The target is a transcriptional repressor from Oscillospiraceae, possibly just one domain of it.

Target sequence: MIQRRFSKQRQIIYDMIVNNPVHPTADYIYNFLKGEYPELSLGTVYRNLNVLTEMGLILKITSQSDSEHYDANTSNHYHLMCEECNHIFDLSVPYLDKIEEDAQTNCKHKIKYHSLVFTGVCEHCINEK

The starting binder is a helical miniprotein of 63 residues: QQQSEIYYRQFDRLLRWLKRNGFDDLYAEFKEIRDRLRRSGGGLSREAFNRAARALLRRLAQQ

Modelled complex:
Amino acid sequence: MIQRRFSKQRQIIYDMIVNNPVHPTADYIYNFLKGEYPELSLGTVYRNLNVLTEMGLILKITSQSDSEHYDANTSNHYHLMCEECNHIFDLSVPYLDKIEEDAQTNCKHKIKYHSLVFTGVCEHCINEK
Amino acid sequence: QQQSEIYYRQFDRLLRWLKRNGFDDLYAEFKEIRDRLRRSGGGLSREAFNRAARALLRRLAQQ
Repeated sequence: MIQRRFSKQRQIIYDMIVNNPVHPTADYIYNFLKGEYPELSLGTVYRNLNVLTEMGLILKITSQSDSEHYDANTSNHYHLMCEECNHIFDLSVPYLDKIEEDAQTNCKHKIKYHSLVFTGVCEHCINEK
Repeated sequence: QQQSEIYYRQFDRLLRWLKRNGFDDLYAEFKEIRDRLRRSGGGLSREAFNRAARALLRRLAQQ
């Protein structure tokens, strides 16, 4: 029963992220879903986001923002965090497929993967000035 | 080509999660799906991976 309940809530959270590609935070997901699913707690949202990340179904975007953001697009791509509004944006810059190999050349550590989030100011925030 | 390999890698990660968590029947079923896709020589699109992921999550919710 408990395992089945978590699995259903996990699907609901995954579907929400897939259908709402706004790079949501855990708080955003919780507030979006709590009306239809009043039994859903913020703690349950975090637990299921951790499992979905472990499963490889979503990407956790770690930036200088106070909150982590999530993305159901797990293909290799990069993001911008706007330091003015704290929103996350997709970037079309070509993915750096070889950077781990280059870093490994002069390195005794084992390098497995990289992550990169650009920090800057989004188009909307630039235009507000 | 490179994007397809990334989704096969994600599929393999999902399979390892199933095995680690004791979902042997689902592991065998989804491994056959992955192996069939590889044998066909076709790439694995994001849409195809998302369909498999949704199907798996649905099956897990019905356990």

The site on the target spans a helix running through R4, S7, Q11, Y14, D15 and V18, a second helical stretch from V51 to M55, and loops containing G56, L57 and A72 to N76. The binder meets it with its first and third helices. Both chains have a leucine at position 57, and replacements always refer to the binder. All structures here are computer predictions, and every effect is calculated from the modelled interface rather than measured.

What happens when the starting design receives A53V and L56F?

Computed binding goes down, and the start remains the current lead. In the binder's third helix, A53 lies against target Y14 and L57, while L56 only grazes target M55. Both replacements add bulk and may crowd this surface, but the mutant cannot be placed reliably enough to tell.

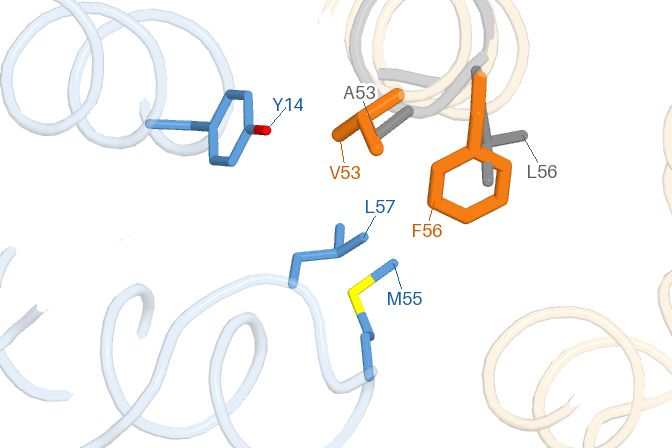
A53V and L56F near target Y14, M55 and L57, with old side chains in gray, new ones in orange and target residues in blue. Only one of the repeated predictions is pictured each time, with dashes for its possible hydrogen bonds; the text goes by what most predictions agree on, which may be fewer bonds.

How do R20K and R46L affect the starting design?

The pair is predicted to be neutral and is not kept. In the first helix, lysine turns a marginal contact with target E54 into a salt bridge. In the third, leucine rests against target N73 just as arginine does. An extra charge pair evidently need not improve the ranking.

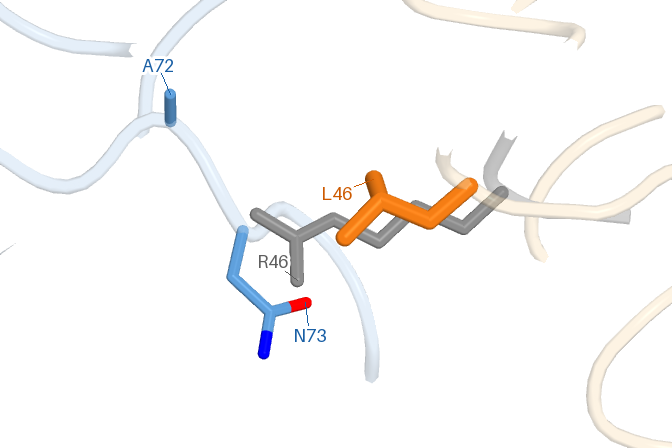
R46L beside target A72 and N73.

What do L60Y and A61L do near the end of the third helix?

They bring a predicted loss and are dropped. Binder L60 brushes target S7 and M55, and A61 sits against target S7 and K8. Larger side chains may hold the helices apart here, although the mutant yields no trustworthy complex to confirm it.

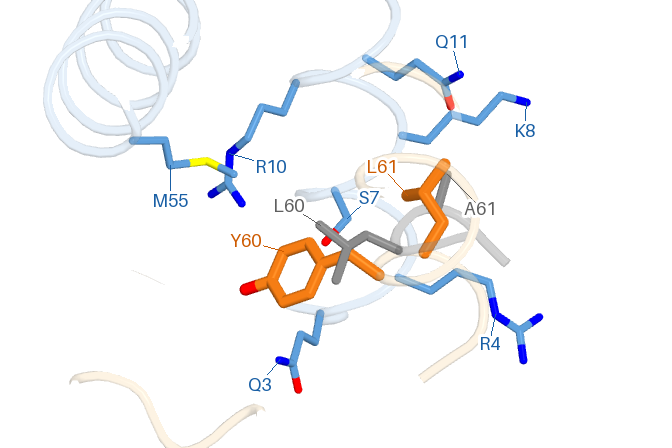
L60Y and A61L with target R4, S7, K8, Q11 and M55.

What is the effect of I6S together with N50R?

Computed binding goes up, making this mutant the current lead. In the first helix, I6 simply leans on target N76, whereas serine touches S75 and hydrogen-bonds to the N76 backbone. In the third, position 50 trades a hydrogen bond to target Y14 for contact with V18, which arginine's long chain can reach. Binder R46 leaves target N73. Either replacement could account for the gain.

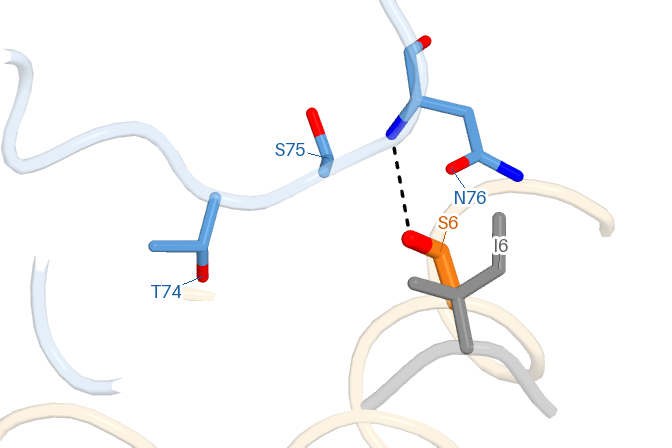
I6S beside target T74, S75 and N76.

How does the current lead respond to Q2S and S6L?

It ranks higher, and both replacements are kept. Near the binder's N-terminus, position 2 gives up a hydrogen bond to target D97. Leucine at 6 loses the backbone bond to target N76 but covers both S75 and N76. Binder Q10 gains a hydrogen bond to target T74, while Y7 leaves S75. Closer packing along this loop may outweigh the lost polar contacts.

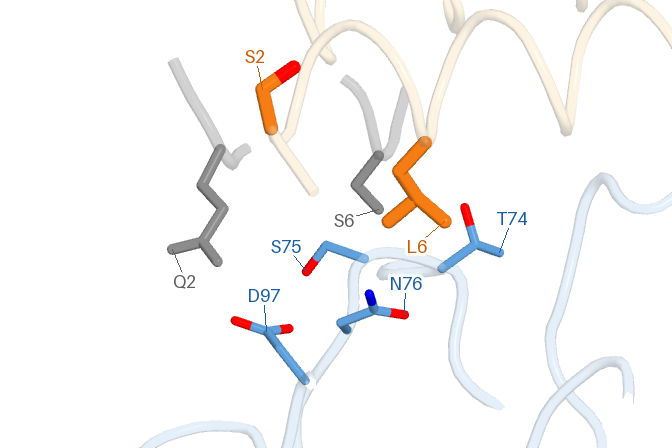
Q2S and S6L with target T74, S75, N76 and D97.

What comes of pairing F49Y with A61I?

The result is a large predicted loss, so the current lead stands. Binder F49 lies against target L57, which tyrosine hardly reaches. Isoleucine at 61 still meets target S7 and K8 but loses alanine's backbone hydrogen bond to R4. Binder A53 also parts from target L57, and binder L57 from target L52. The added hydroxyl, the branched side chain or both seem to loosen the third helix's hydrophobic fit.

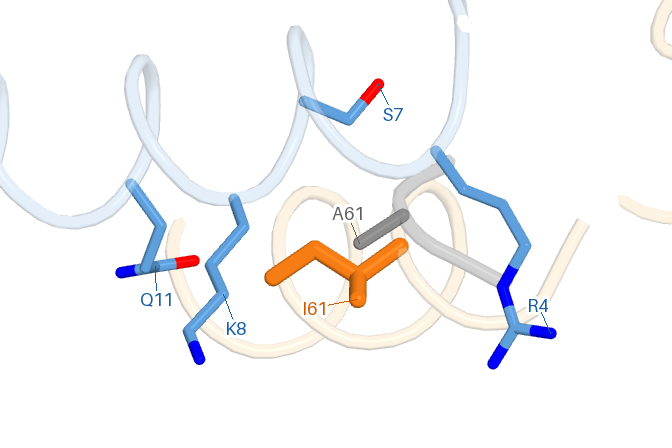
A61I with target R4, S7, K8 and Q11.

How does a mutant with R50W and R58S fare?

It ranks lower and is set aside. Tryptophan preserves arginine's contact with target V18 and its hydrogen bond to the A72 backbone, and adds packing against A72. Position 58, further along the third helix, only skims target Q11 either way. These contacts do not explain the decline.

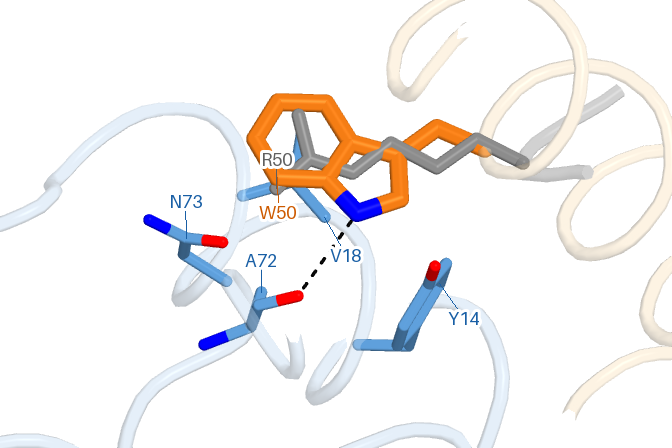
R50W with target Y14, V18, A72 and N73.

What follows from Q10L and L57W?

Computed binding falls sharply, and neither is kept. Binder Q10 hydrogen-bonds to both the side chain and backbone of target T74, which a leucine side chain cannot do. Binder L57 nestles among target R10, Q11, Y14, L52, M55 and L57, where tryptophan may be too large. With no dependable model of the complex, both explanations remain tentative.

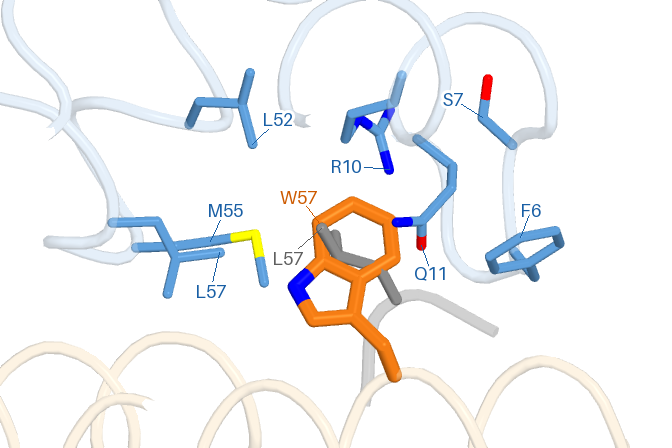
L57W with target R10, Q11, L52, M55 and L57.

And L57W alongside L6S and R50I?

This combination is predicted to be deleterious, leaving the current lead unchanged. Tryptophan reaches target F6 but leaves M55, and the binder shifts. Serine at 6 hydrogen-bonds to target T74 and N76, and binder S2 and Y7 gain polar contacts. However, isoleucine at 50 loses the bond to target A72, while binder Q10 and R13 lose their bonds to target T74 and the E54 backbone, respectively. The new bonds apparently fail to compensate.

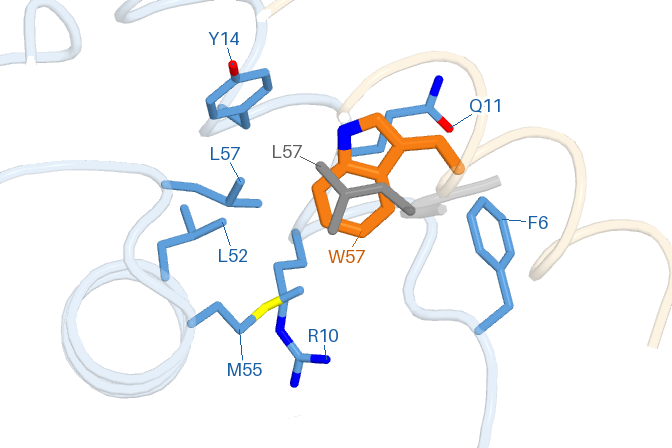
L57W with target F6, R10, Q11, Y14, L52, M55 and L57.

What do R20K and R46L do in the current lead?

Here they give a predicted gain and are carried forward. Neither arginine has a stable contact with the target in this background. Leucine at 46 restores packing against target N73, lysine at 20 just brushes E54, and binder Y7 returns to target S75. The same pair is neutral in the starting design, perhaps because the N73 and S75 contacts already exist there.

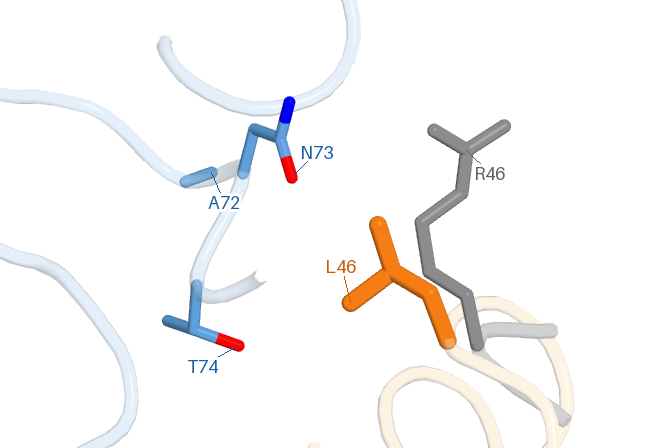
R46L with target A72, N73 and T74.

What about F23Y, R50Q and L56A together?

The mutant ranks higher and becomes the current lead. Glutamine at 50 keeps the contact with target V18 and the bond to the A72 backbone, without arginine's charge. Y23, in a binder loop, grazes target Q3, and A56 gives up a faint contact with target M55. Binder R13 replaces L14 against M55, and Q10 gains packing with target T74. No single replacement can take the credit.

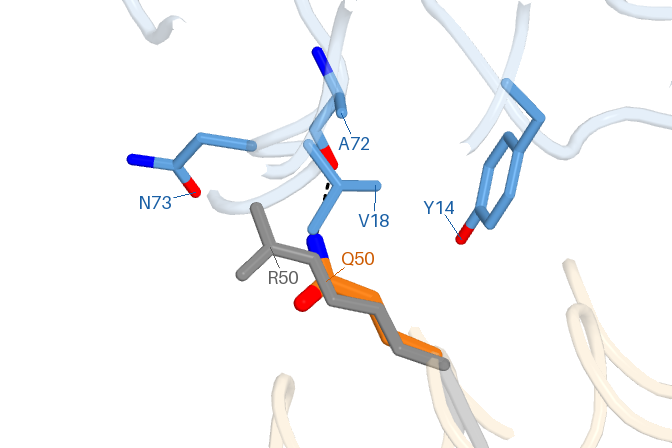
R50Q with target Y14, V18, A72 and N73.

What happens with L14Q and A61S?

Computed binding drops steeply, and both are discarded. In the first helix, L14 rests on target L57, whereas glutamine makes only glancing contact with it and M55. Serine at 61 stays against target S7 but lacks the backbone bond to R4. A polar amide probably suits the hydrophobic patch poorly, though serine may share responsibility.

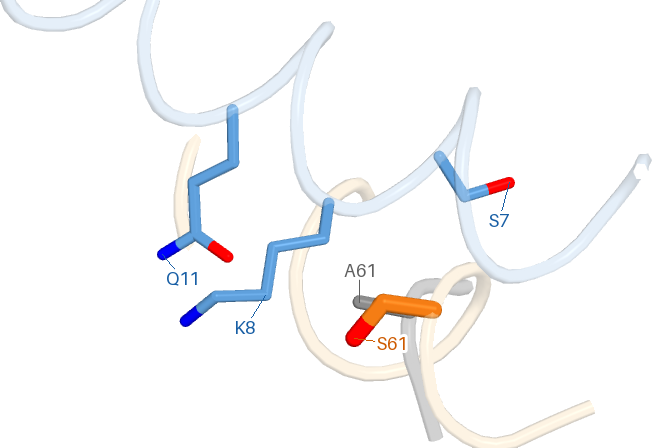
A61S with target S7, K8 and Q11.

How do Q3W and Q50E turn out?

They are predicted to be strongly deleterious and are not adopted. Binder Q3, early in the first helix, touches target S75 and hydrogen-bonds to the N76 backbone. Q50 bonds to the backbone of target A72, and glutamate would be unable to donate a hydrogen to a carbonyl there. That is only a possible cause, since the mutant's position on the target is uncertain.

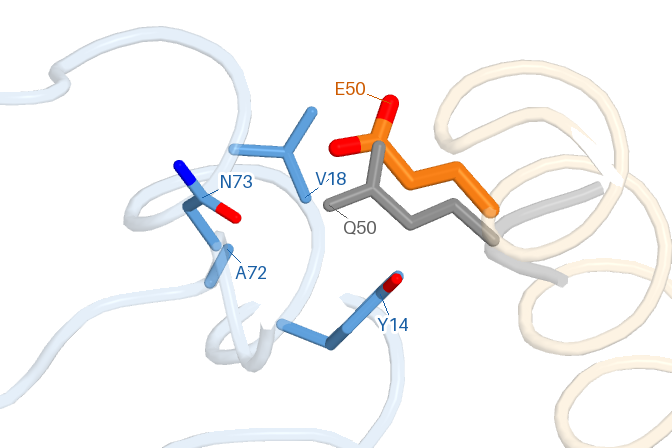
Q50E with target Y14, V18, A72 and N73.

What results from R54F with L60N?

The mutant ranks far lower and is left behind. In the third helix, R54 forms a salt bridge with target D15, whereas phenylalanine merely lies against the acid. N60 gains a hydrogen bond to the backbone of target F6, and binder N21 and Y23 reach target R4. Meanwhile, binder A53 loses target Y14 and L57, and binder L57 loses target R10. Disturbed central packing may cost more than the peripheral contacts return.

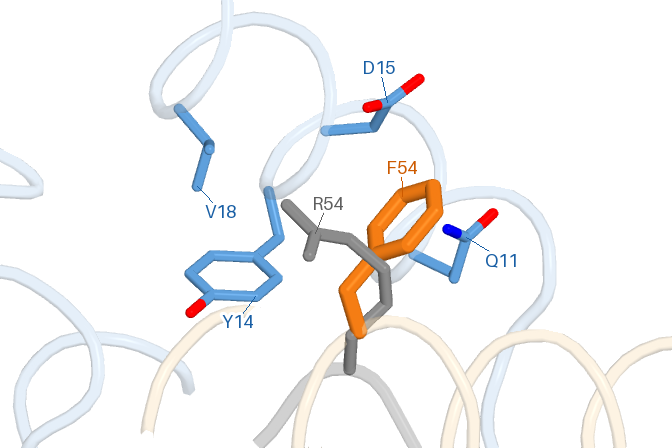
R54F with target Q11, Y14, D15 and V18.

What is the outcome of Q3E and R54S?

The pair is predicted to be beneficial and joins the current lead. Serine at 54 replaces the salt bridge with a hydrogen bond to target D15 and also nestles against Y14. Glutamate at 3 loses the bond to target N76 and scarcely meets S75, and binder Q10 loses some packing with target T74. A small polar residue may suit position 54, and the salt bridge appears dispensable, though the two replacements are not separated.

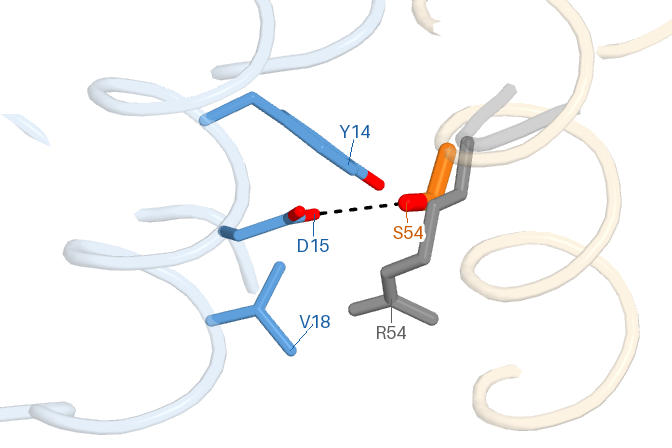
R54S with target Y14, D15 and V18.

What does combining Y7L and L57F do?

A large predicted loss follows, so the current lead is retained. Leucine at 7 loses tyrosine's contact with target S75. Phenylalanine at 57 meets the same target residues as leucine, but binder S54 parts from target Y14, A61 from target S7, and W17 loses its hydrogen bond to target E54. The ring may fit only by displacing its neighbours.

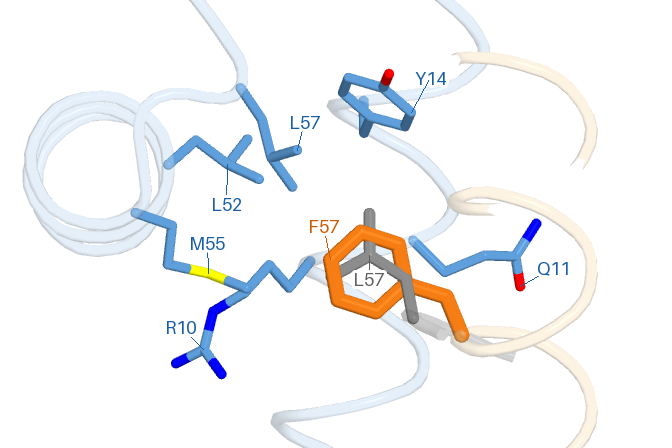
L57F with target R10, Q11, Y14, L52, M55 and L57.

How do Q50L, L57Y and A61S fare together?

Computed binding goes far down, and none is kept. Leucine at 50 cannot make glutamine's side-chain bond to target A72. Tyrosine brings a large ring to the pocket around target Y14 and L52, and serine adds a hydroxyl beside target S7 and K8. Any could contribute, as no reliable complex emerges.

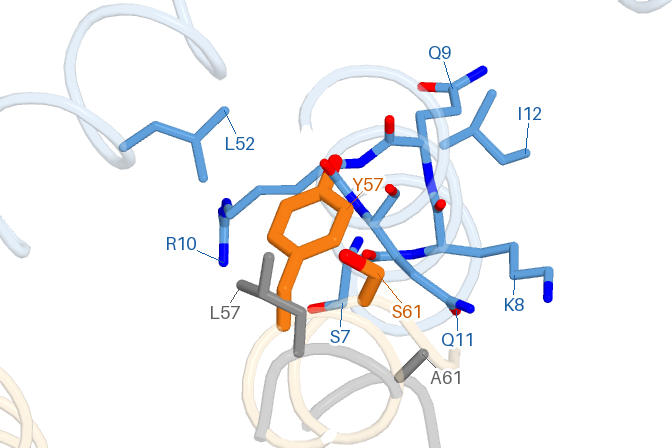
L57Y and A61S, laid onto the earlier design's pose, with target S7, K8, R10, Q11 and L52.

The best design overall carries Q2S, Q3E, I6L, R20K, F23Y, R46L, N50Q, R54S and L56A. It ranks far higher than the start, and its interface is predicted with confidence.

Final sequence: QSESELYYRQFDRLLRWLKKNGYDDLYAEFKEIRDRLRRSGGGLSLEAFQRAASAALRRLAQQ

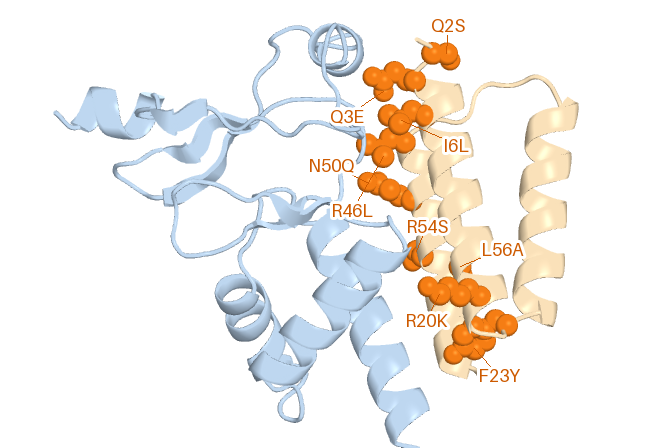
The final complex, with the target in pale blue, the binder in pale orange and side chains that differ from the start as orange spheres.

What does this target want from a binder?

The predictions favor a closely fitted hydrophobic centre. Binder L57 fills the pocket beside target Y14, L52 and M55, while L14, F49 and A53 cover target L57, and W17 lies across target V51, E54 and M55. Alanine suits position 61, against target S7 and K8.

Around that centre, they favor hydrogen-bonding side chains: binder Q10 for target T74, R13 for the T53 and E54 backbone, Q50 for the A72 backbone, and S54 for D15. Binder L6, Y7 and L46 supply packing along the target loop at N73 and S75.

The changes to avoid are aromatic rings at binder position 57, larger residues at 53 or 61, added polarity at 14 or 49, and aliphatic or acidic residues at 50. Each appears only in lower-ranking mutants, though always alongside other replacements, so these cautions are inferences. Extra contacts at the rim do not offset a disturbed centre in these predictions.